# Fitting a nanobody to a bacterial NifU family protein

How does a binder cover a patch of oily side chains while also satisfying the polar groups around it? That is the problem posed by this bacterial NifU family protein, whose site combines hydrophobic helix and loop surfaces with glutamine, glutamate and arginine side chains. The binder is a 123-residue nanobody. All structures and binding outcomes here are model predictions, and none has been measured.

Target sequence: MLAAVQEALDAIRPALQADGGDMRILSLDEINGVLDVELMGACGSCPMSTMTLKQGVERILKDRVEGLNEVRAKGIDFDVDPSGF

Starting nanobody: QVQLQESGGGLVQAGGSLRLSCAASERNAIIINMGWFRQAPGREREFLAQIFFSDGRTYYAESVKDRTTISRDNAKNTVYLEMNNLNADDTGIYFCAAIVFDLGESPRFAKYWGQGTQVTVSS

Predicted starting complex, target first:
């Protein structure tokens, strides 16, 4: 599972970095299929709100990694209420 | 890559309702959310509503939330906008939009727009 998670992160991170953001693994519970990741940076060029980014990262990781039941994206700078996209 | 097609626009009487749909056709992309915007002539594009594909959570612009509903057909990549109690200020071009993770040659986050559908509210 860890190798698949790392591959999925390697697919997402360049796109996120191009928009001014970044991410890293916080923890992986392989027994329960629970992944914690941290979203970092300003994401100043992102075409979307930080709430949309959070939802997107969680969705992409669950789609790409078999056996993941839950992905929890965290980050103080990304937890804002989007009034638009 | 994603293509978005709005339908359901046209002439509506004041006090009536509109019901729009937006069909998404995707190739090698993950849709994160879809939403609706509108634009009256000479004005900036205005956010109306969005729905997340992961959990179905919705968000609305404060100015329209009391009379607007966005929904999704779970079996399709189609979203709907319903707006009640229309008035002349609701006249404009209504756009569907999506945020996706595009898996093309260079994976990236991208925003896609439909071509828009005209809604005209008559008194």
């Amino acid at each position: 599972m860890l190798a698949a998670v790392q591959e999925a992160l390697d697919a997402i991170r360049p796109a996120l970095q191009a928009d001014g953001g970044d991410m890293r693994i916080l923890s992986l519970d392989e027994i329960n299929g629970v992944l914690d990741v941290e979203l970092m940076g300003a994401c100043g060029s992102c075409p979307m709100s930080t709430m949309t980014l959070k939802q997107g990262v969680e969705r992409i990781l669950k789609d790409r990694v078999e056996g993941l039941n839950e992905v929890r994206a965290k980050g103080i700078d990304f937890d804002v209420d989007p009034s638009g996209f | 890559q994603v293509q978005l097609q709005e339908s359901g626009g046209g002439l509506v009487q004041a006090g009536g309702s509109l019901r729009l749909s937006c069909a998404a056709s995707e190739r090698n992309a993950i849709i994160i959310n879809m939403g609706w915007f509108r634009q009256a002539p000479g004005r900036e594009r205005e956010f109306l509503a969005q729905i997340f594909f992961s959990d179905g959570r919705t968000y609305y612009a404060e100015s329209v939330k009391d009379r607007t509903t966005i929904s999704r057909d779970n079996a399709k990549n189609t979203v709907y906008l319903e707006m009640n109690n229309l008035n002349a200020d609701d006249t404009g071009i209504y756009f569907c939009a999506a945020i996706v993770f595009d898996l093309g040659e260079s994976p990236r986050f991208a925003k896609y727009w439909g071509q828009g559908t005209q809604v005209t509210v008559s008194s």

Residues are numbered sequentially along each chain, without an antibody numbering scheme. Each mutant is built from and compared with the parent sequence, meaning the best design up to that point. Swaps are always in the binder.

## CDR3 and the base of CDR1

Q: Binder Ile99 rests on target Met48, Thr52 and Phe85, while binder Phe109 fills a hydrophobic patch including target Ile12, Leu16, Pro47 and Leu53. What is your best estimate: do Ile99→Leu and Phe109→Pro together strengthen, weaken or preserve binding?

A: They weaken it greatly, by this estimate. The model finds no reliable docking. Proline removes a broad ring and constrains the backbone, a plausible cause, but the leucine may contribute too.

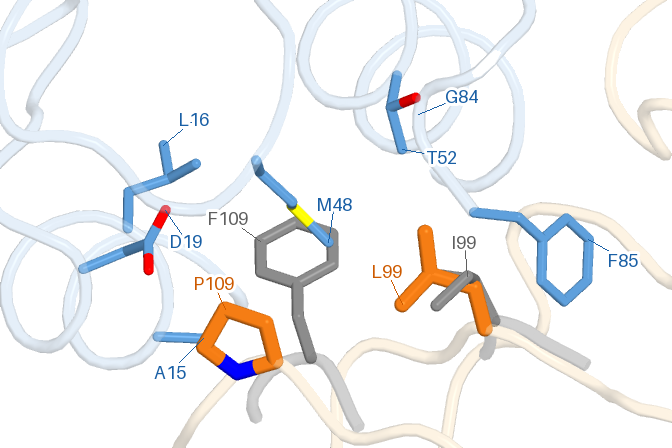
Phe109→Pro and Ile99→Leu near target Leu16, Met48, Thr52 and Phe85, with old side chains gray, new ones orange and target residues blue. In every panel, a dashed line is a polar contact in that particular model; the text counts only contacts that most of the models share.

Q: Binder Arg108 only grazes target Ala15. If we make Arg108→Trp, do we lose predicted affinity?

A: No, it is roughly kept, and the parent stays. Tryptophan lies against target Ala15 and Ala18, but binder Phe101 loses its contact with that same Ala15. The gain and loss may cancel.

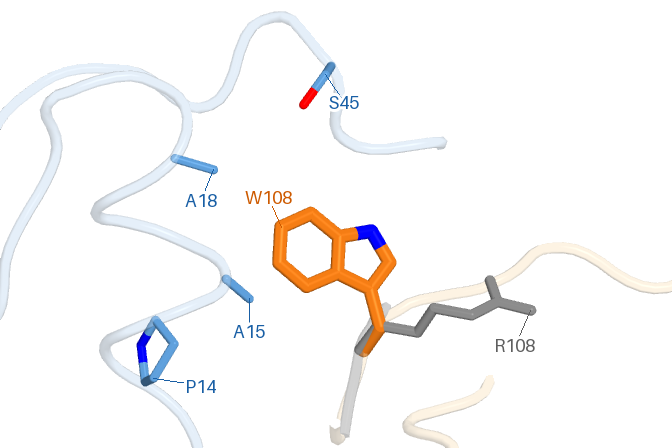
Arg108→Trp beside target Pro14, Ala15 and Ala18.

Q: Binder Gly35, in CDR1, lightly meets target Phe85. In what direction, if any, would Gly35→Glu move predicted binding?

A: Steeply downward. Glutamate merely brushes target Pro82 and Gly84, while binder Asn33 and Phe37 lose their packing against target Phe85. Glycine probably leaves room for that ring, which a charged side chain would disturb.

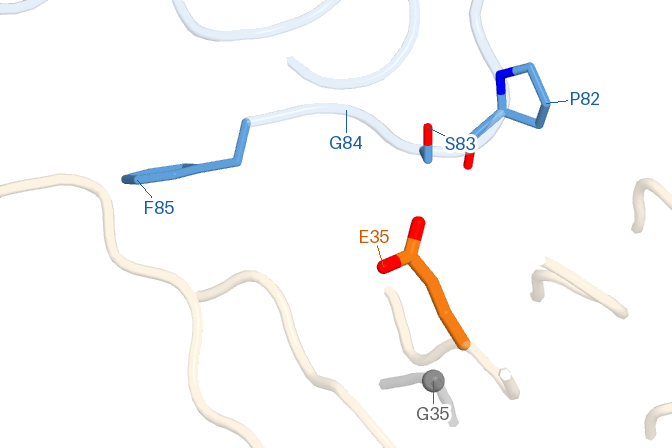
Gly35→Glu near target Pro82, Ser83, Gly84 and Phe85.

Q: Binder Ala98 skims target Phe85, and binder Phe101 lies against target Ile12, Ala15 and Ile60. Assume Ala98→Gln and Phe101→Trp are introduced. Is binding predicted to drop?

A: Yes, sharply, and no convincing complex forms. Both swaps add bulk, so crowding is a reasonable guess, though this mutant cannot show which is responsible.

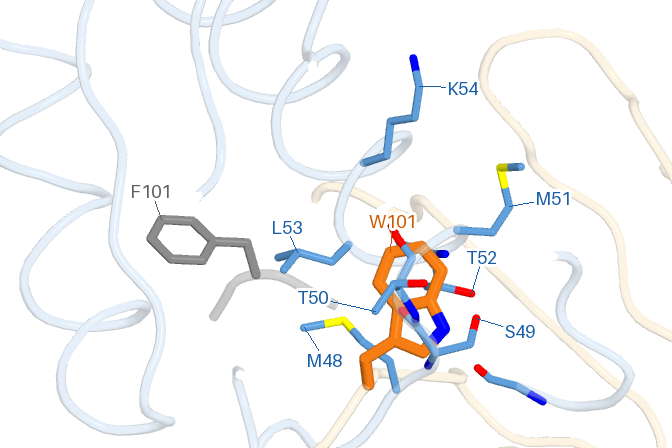
Phe101→Trp, with the mutant laid onto the parent's pose, near target Met48, Thr52, Leu53 and Phe85.

Q: Binder Phe101 has those same partners, and binder Lys111 leans on target Pro47. Would a mutant with Phe101→Val and Lys111→Trp be predicted to bind less well than the parent sequence?

A: Yes, much weaker binding is predicted. Valine reaches only target Ile60, tryptophan meets target Phe85 instead of Pro47, and binder Phe109 loses target Ile12, Pro47 and Ile60. Together the swaps appear to loosen CDR3's hydrophobic fit.

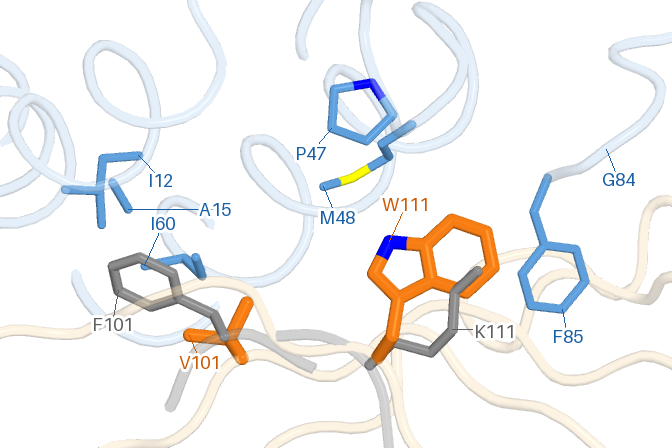
Phe101→Val and Lys111→Trp among target Ile12, Ala15, Pro47, Ile60 and Phe85.

## Around the helix bearing target Gln55

Q: Binder Ile32, in CDR1, sits against target Gly56. At a best estimate, does Ile32→Val strengthen, weaken or preserve binding?

A: It preserves it, by this estimate, and is not carried forward. Valine contacts target Gln55 and Gly56. It is branched and nonpolar like isoleucine, so it probably does much the same job.

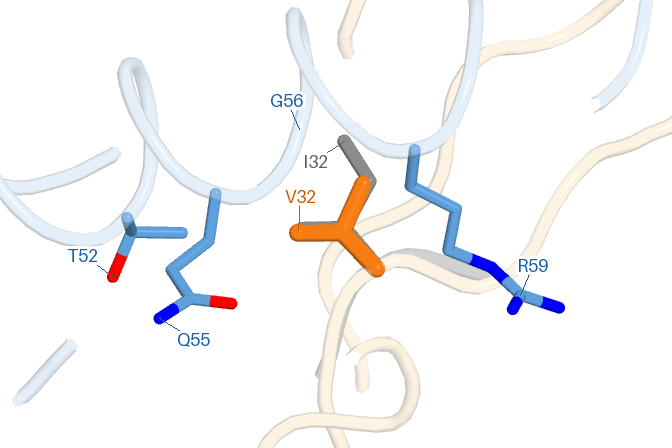
Ile32→Val facing target Thr52, Gln55, Gly56 and Arg59.

Q: Binder Phe52, in CDR2, covers target Met51, Thr52 and Gln55, and binder Lys111 meets target Pro47. If we make Phe52→Thr and Lys111→Asp, do we lose predicted affinity?

A: Yes, predicted affinity falls a long way. Threonine hydrogen-bonds to target Gln55 but leaves target Met51 and Thr52, and aspartate finds no lasting partner. New polar contacts seem not to repay the packing lost at the two positions.

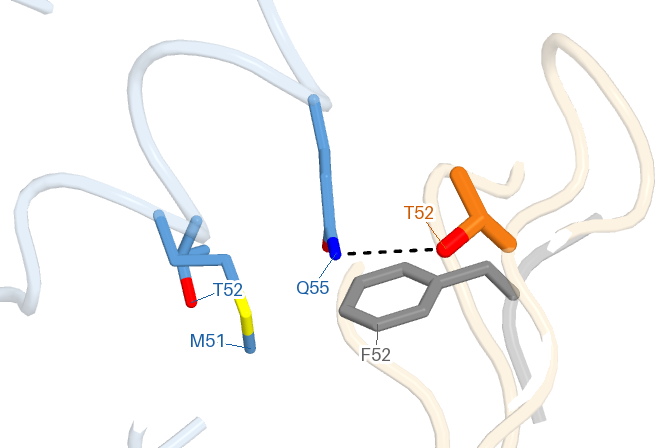
Phe52→Thr beside target Met51, Thr52 and Gln55.

Q: Binder Ser54 hydrogen-bonds to target Gln55 and rests against target Arg59. Which way, if at all, would Ser54→Asn move predicted binding?

A: Upward, and this mutant becomes the parent sequence. Asparagine keeps both contacts and adds hydrogen bonds to target Glu58 and Lys62. Its amide reaches farther than a serine hydroxyl and offers both donor and acceptor groups, which likely suits this mix of charges.

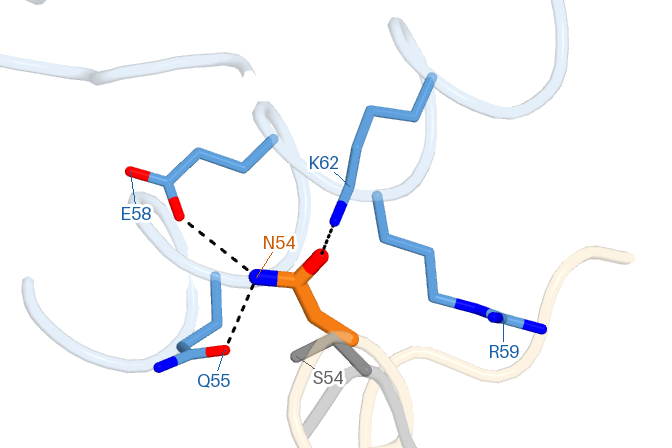
Ser54→Asn among target Gln55, Glu58, Arg59 and Lys62.

Q: Binder Ile32 now touches target Gln55 and Gly56. Assume Ile32→Phe is introduced. Is binding predicted to drop?

A: Yes, it is predicted to drop heavily. The model cannot place the binder with confidence, so there are no trustworthy contacts to explain why.

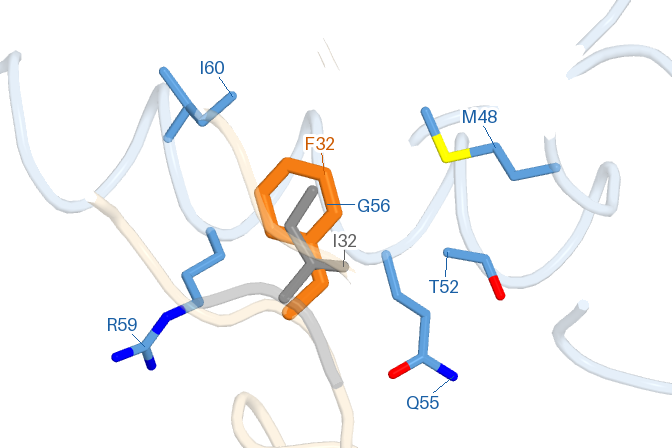
Ile32→Phe near target Met48, Thr52, Gln55, Gly56 and Ile60.

Q: Binder Ile32 still meets target Gln55 and Gly56, and binder Leu103, in CDR3, just reaches target Arg64. Would a mutant combining Ile32→Phe with Leu103→Glu be expected to bind less well than the parent?

A: No, better binding is expected, and both swaps enter the parent sequence. The ring spans target Met48, Thr52, Gly56 and Ile60, while glutamate forms a salt bridge with target Arg64. Since Phe32 alone fares so poorly, the bridge may steady a pose that accommodates the ring. Glu103 is not tested alone, so whether the ring adds anything is unresolved.

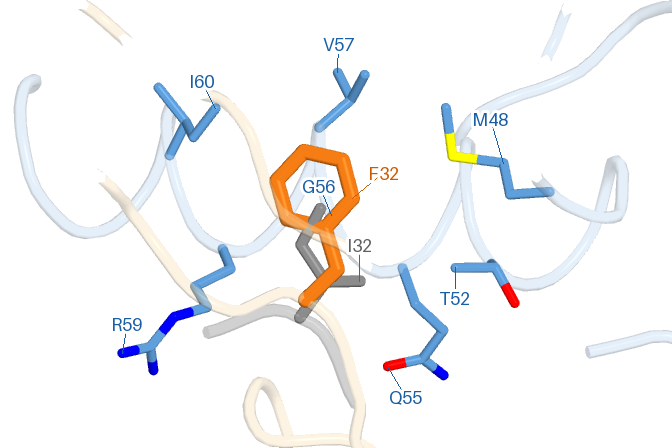
Ile32→Phe against target Met48, Thr52, Gly56 and Ile60.

Q: With binder Phe32 settled against those residues, would you estimate that Phe32→Arg strengthens, weakens or preserves binding?

A: It weakens it severely, by this estimate, leaving no dependable pose. Arginine would bring a charge into largely nonpolar surroundings, which is probably costly.

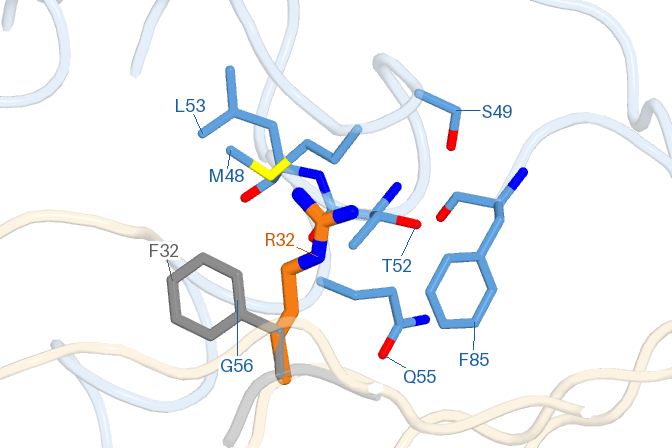
Phe32→Arg, with the mutant laid onto the parent's pose, near target Met48, Thr52, Gly56 and Phe85.

## Near target Phe85 and Met51

Q: Binder Ala98 has only a glancing contact with target Phe85. If we make Ala98→Ile, do we lose predicted affinity?

A: Yes, a great deal, and the model settles on no credible complex. Together with the earlier mutant containing Gln98, this suggests that the position has little room, whether the side chain is polar or oily.

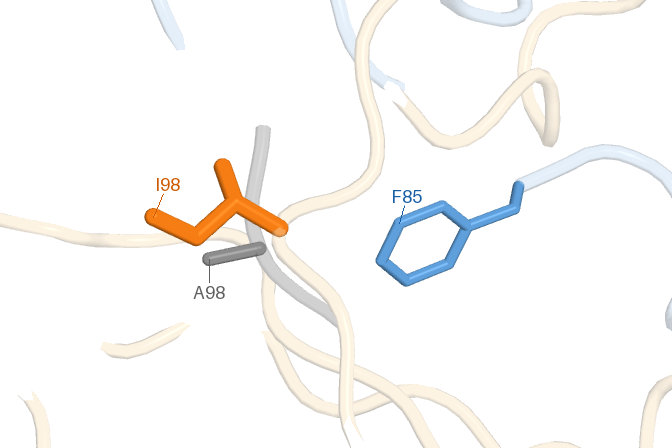
Ala98→Ile, with the mutant laid onto the parent's pose, beside target Phe85.

Q: Binder Phe52 lies over target Met51, Thr52 and Gln55. In what direction, if any, would Phe52→Ser move predicted binding?

A: Downward. Serine scarcely reaches target Gln55, and binder Asn54 loses its hydrogen bonds to the side chains of target Gln55 and Lys62, though it gains one to the Gln55 backbone. The ring probably both covers the helix and helps position CDR2, consistent with the earlier threonine mutant.

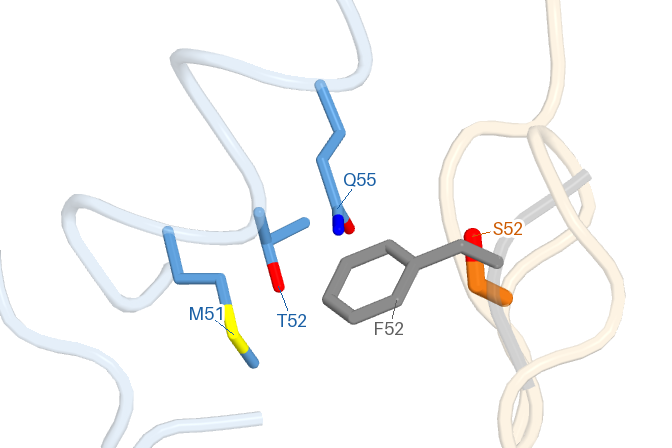
Phe52→Ser near target Met51, Thr52 and Gln55.

Q: Binder Arg57, in CDR2, brushes target Met51 and Gln55. Assume Arg57→Leu is introduced. Is binding predicted to drop?

A: No, it is predicted to stay about level, and arginine is retained. Leucine makes only faint contact with target Gln55. The position seems too peripheral for its charge to matter much.

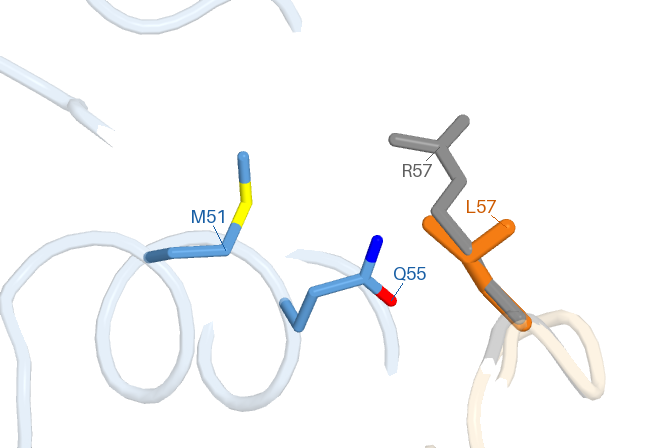
Arg57→Leu near target Met51 and Gln55.

Q: Binder Asn33, in CDR1, hydrogen-bonds to target Thr52 and to the backbone of target Phe85, which it also rests against. Would the Asn33→Ser mutant be predicted to bind less well than the parent?

A: No, comparable binding is predicted, so the parent stands. Serine hardly reaches either residue, but binder Gln50 picks up a hydrogen bond to target Thr52, which may compensate.

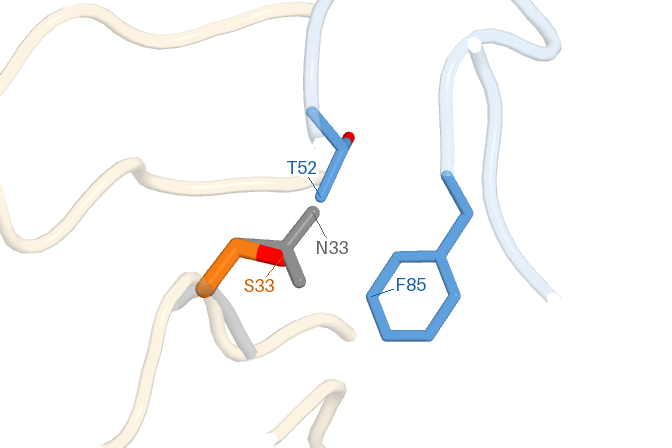
Asn33→Ser near target Thr52 and Phe85.

## CDR3 beside target Pro47, and the polar helix face

Q: Binder Ala110 grazes target Pro47. By your best estimate, does Ala110→Ser strengthen, weaken or preserve binding?

A: It strengthens it, by this estimate, and Ser110 joins the parent sequence. Serine's own contact remains just as light, so it does not explain the gain. Binder Pro107 and Arg108 now meet target Pro14 and Ala18 respectively, suggesting a favorable shift of the loop.

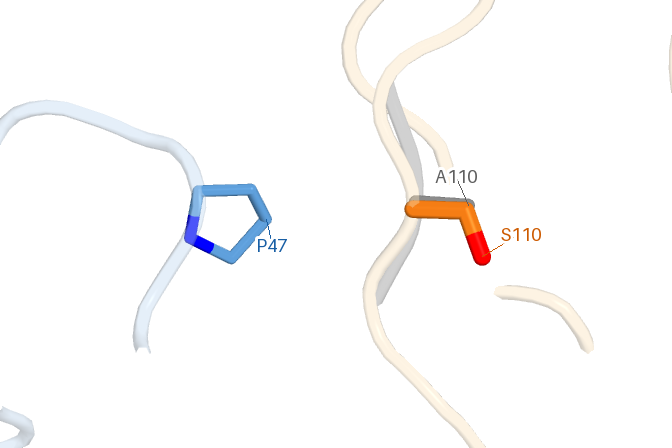
Ala110→Ser beside target Pro47.

Q: Binder Phe53 lies against target Arg59 and shares a backbone hydrogen bond with it, while binder Ser110 skims target Pro47. If we make Phe53→Trp and Ser110→Pro, do we lose predicted affinity?

A: Yes, predicted affinity plunges, and the docking becomes unreliable. Proline might distort CDR3, or the larger ring might crowd target Arg59; the two effects cannot be separated.

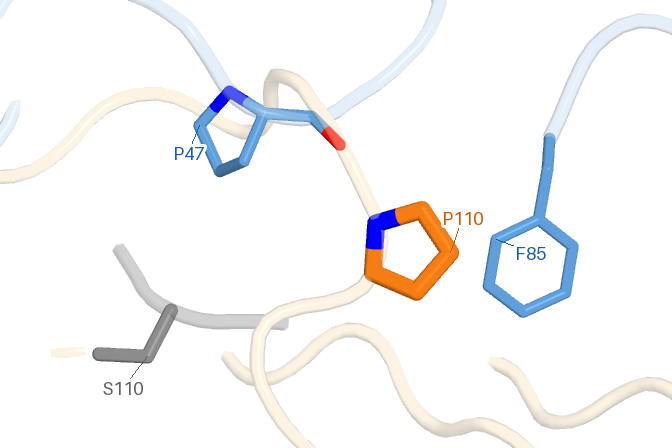
Ser110→Pro, with the mutant laid onto the parent's pose, near target Pro47 and Phe85.

Q: Binder Phe109 nestles among target Ile12, Ala15, Leu16, Pro47, Met48 and Leu53. Which way, if at all, would Phe109→Tyr move predicted binding?

A: Downward. Tyrosine hydrogen-bonds to the backbone of target Ile12 but loses packing against that residue and target Leu53. Binder Pro107 and Arg108 also lose their new contacts. The hydroxyl probably makes the ring sit less well in this oily pocket, even with a bonding partner available.

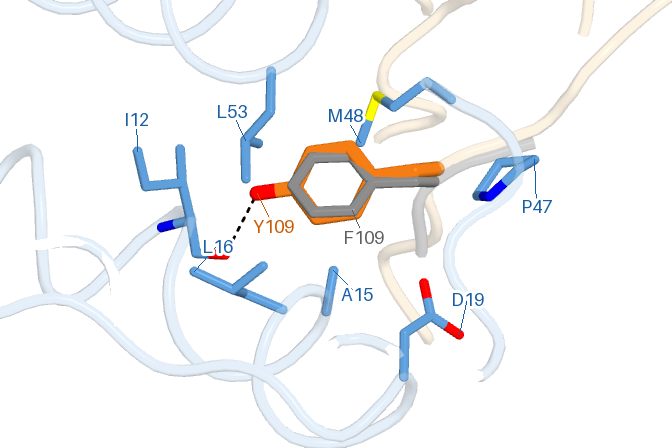
Phe109→Tyr among target Ile12, Ala15, Leu16, Pro47, Met48 and Leu53.

Q: Binder Asn33 hydrogen-bonds to target Thr52 and Phe85, and binder Asn54 to target Gln55, Glu58 and Lys62. Assume Asn33→Gly and Asn54→Asp are introduced. Is binding predicted to drop?

A: Yes, drastically, with no well-defined complex. Aspartate loses the amide's donor group and would bring negative charge near target Glu58. Serine's tolerance at binder position 33 makes aspartate the likelier cause, but glycine could also loosen CDR1.

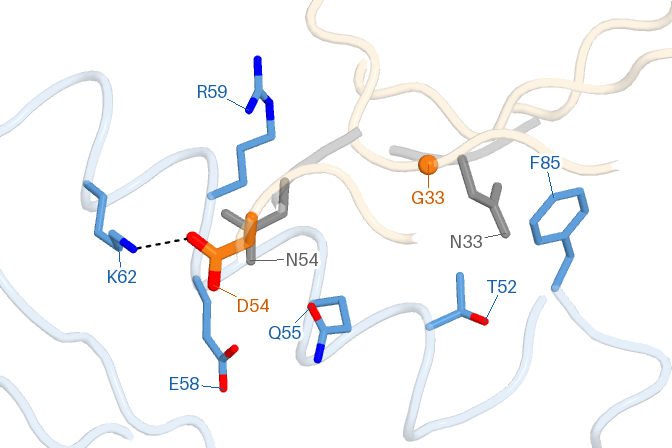
Asn54→Asp and Asn33→Gly near target Thr52, Gln55, Glu58, Lys62 and Phe85.

## The whole interface

The best design carries Ile32→Phe, Ser54→Asn, Leu103→Glu and Ala110→Ser. It is predicted to bind far better than the starting nanobody, and its interface is modelled with confidence.

Final nanobody: QVQLQESGGGLVQAGGSLRLSCAASERNAIIFNMGWFRQAPGREREFLAQIFFNDGRTYYAESVKDRTTISRDNAKNTVYLEMNNLNADDTGIYFCAAIVFDEGESPRFSKYWGQGTQVTVSS

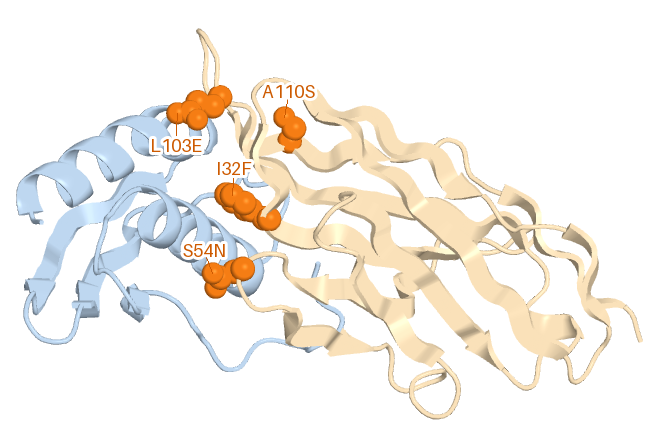
The final complex, with the target pale blue, the binder pale orange and the side chains that differ from the start as orange spheres.

The predictions favor a hydrophobic center. Binder Phe109 suits the pocket around target Leu16 and Leu53, and binder Phe52 covers target Met51 and Thr52. Binder Ile99 and Phe101 extend this surface, although neither is tested alone. Near target Phe85, the predictions prefer small residues at binder positions 35 and 98.

Around the rim, they favor matched polar groups: a neutral amide at binder position 54 for target Gln55, Glu58 and Lys62, and glutamate at binder position 103 for target Arg64. Binder position 32 takes a nonpolar side chain, with phenylalanine favored only alongside Glu103. Serine is preferred at binder position 110, while positions 33, 57 and 108 tolerate the single swaps tried.

The predictions argue against positive charge at binder position 32, added bulk at 35 or 98, a small polar residue at 52 and a ring hydroxyl at 109. On this site, a new hydrogen bond is not expected to help if it costs hydrophobic packing.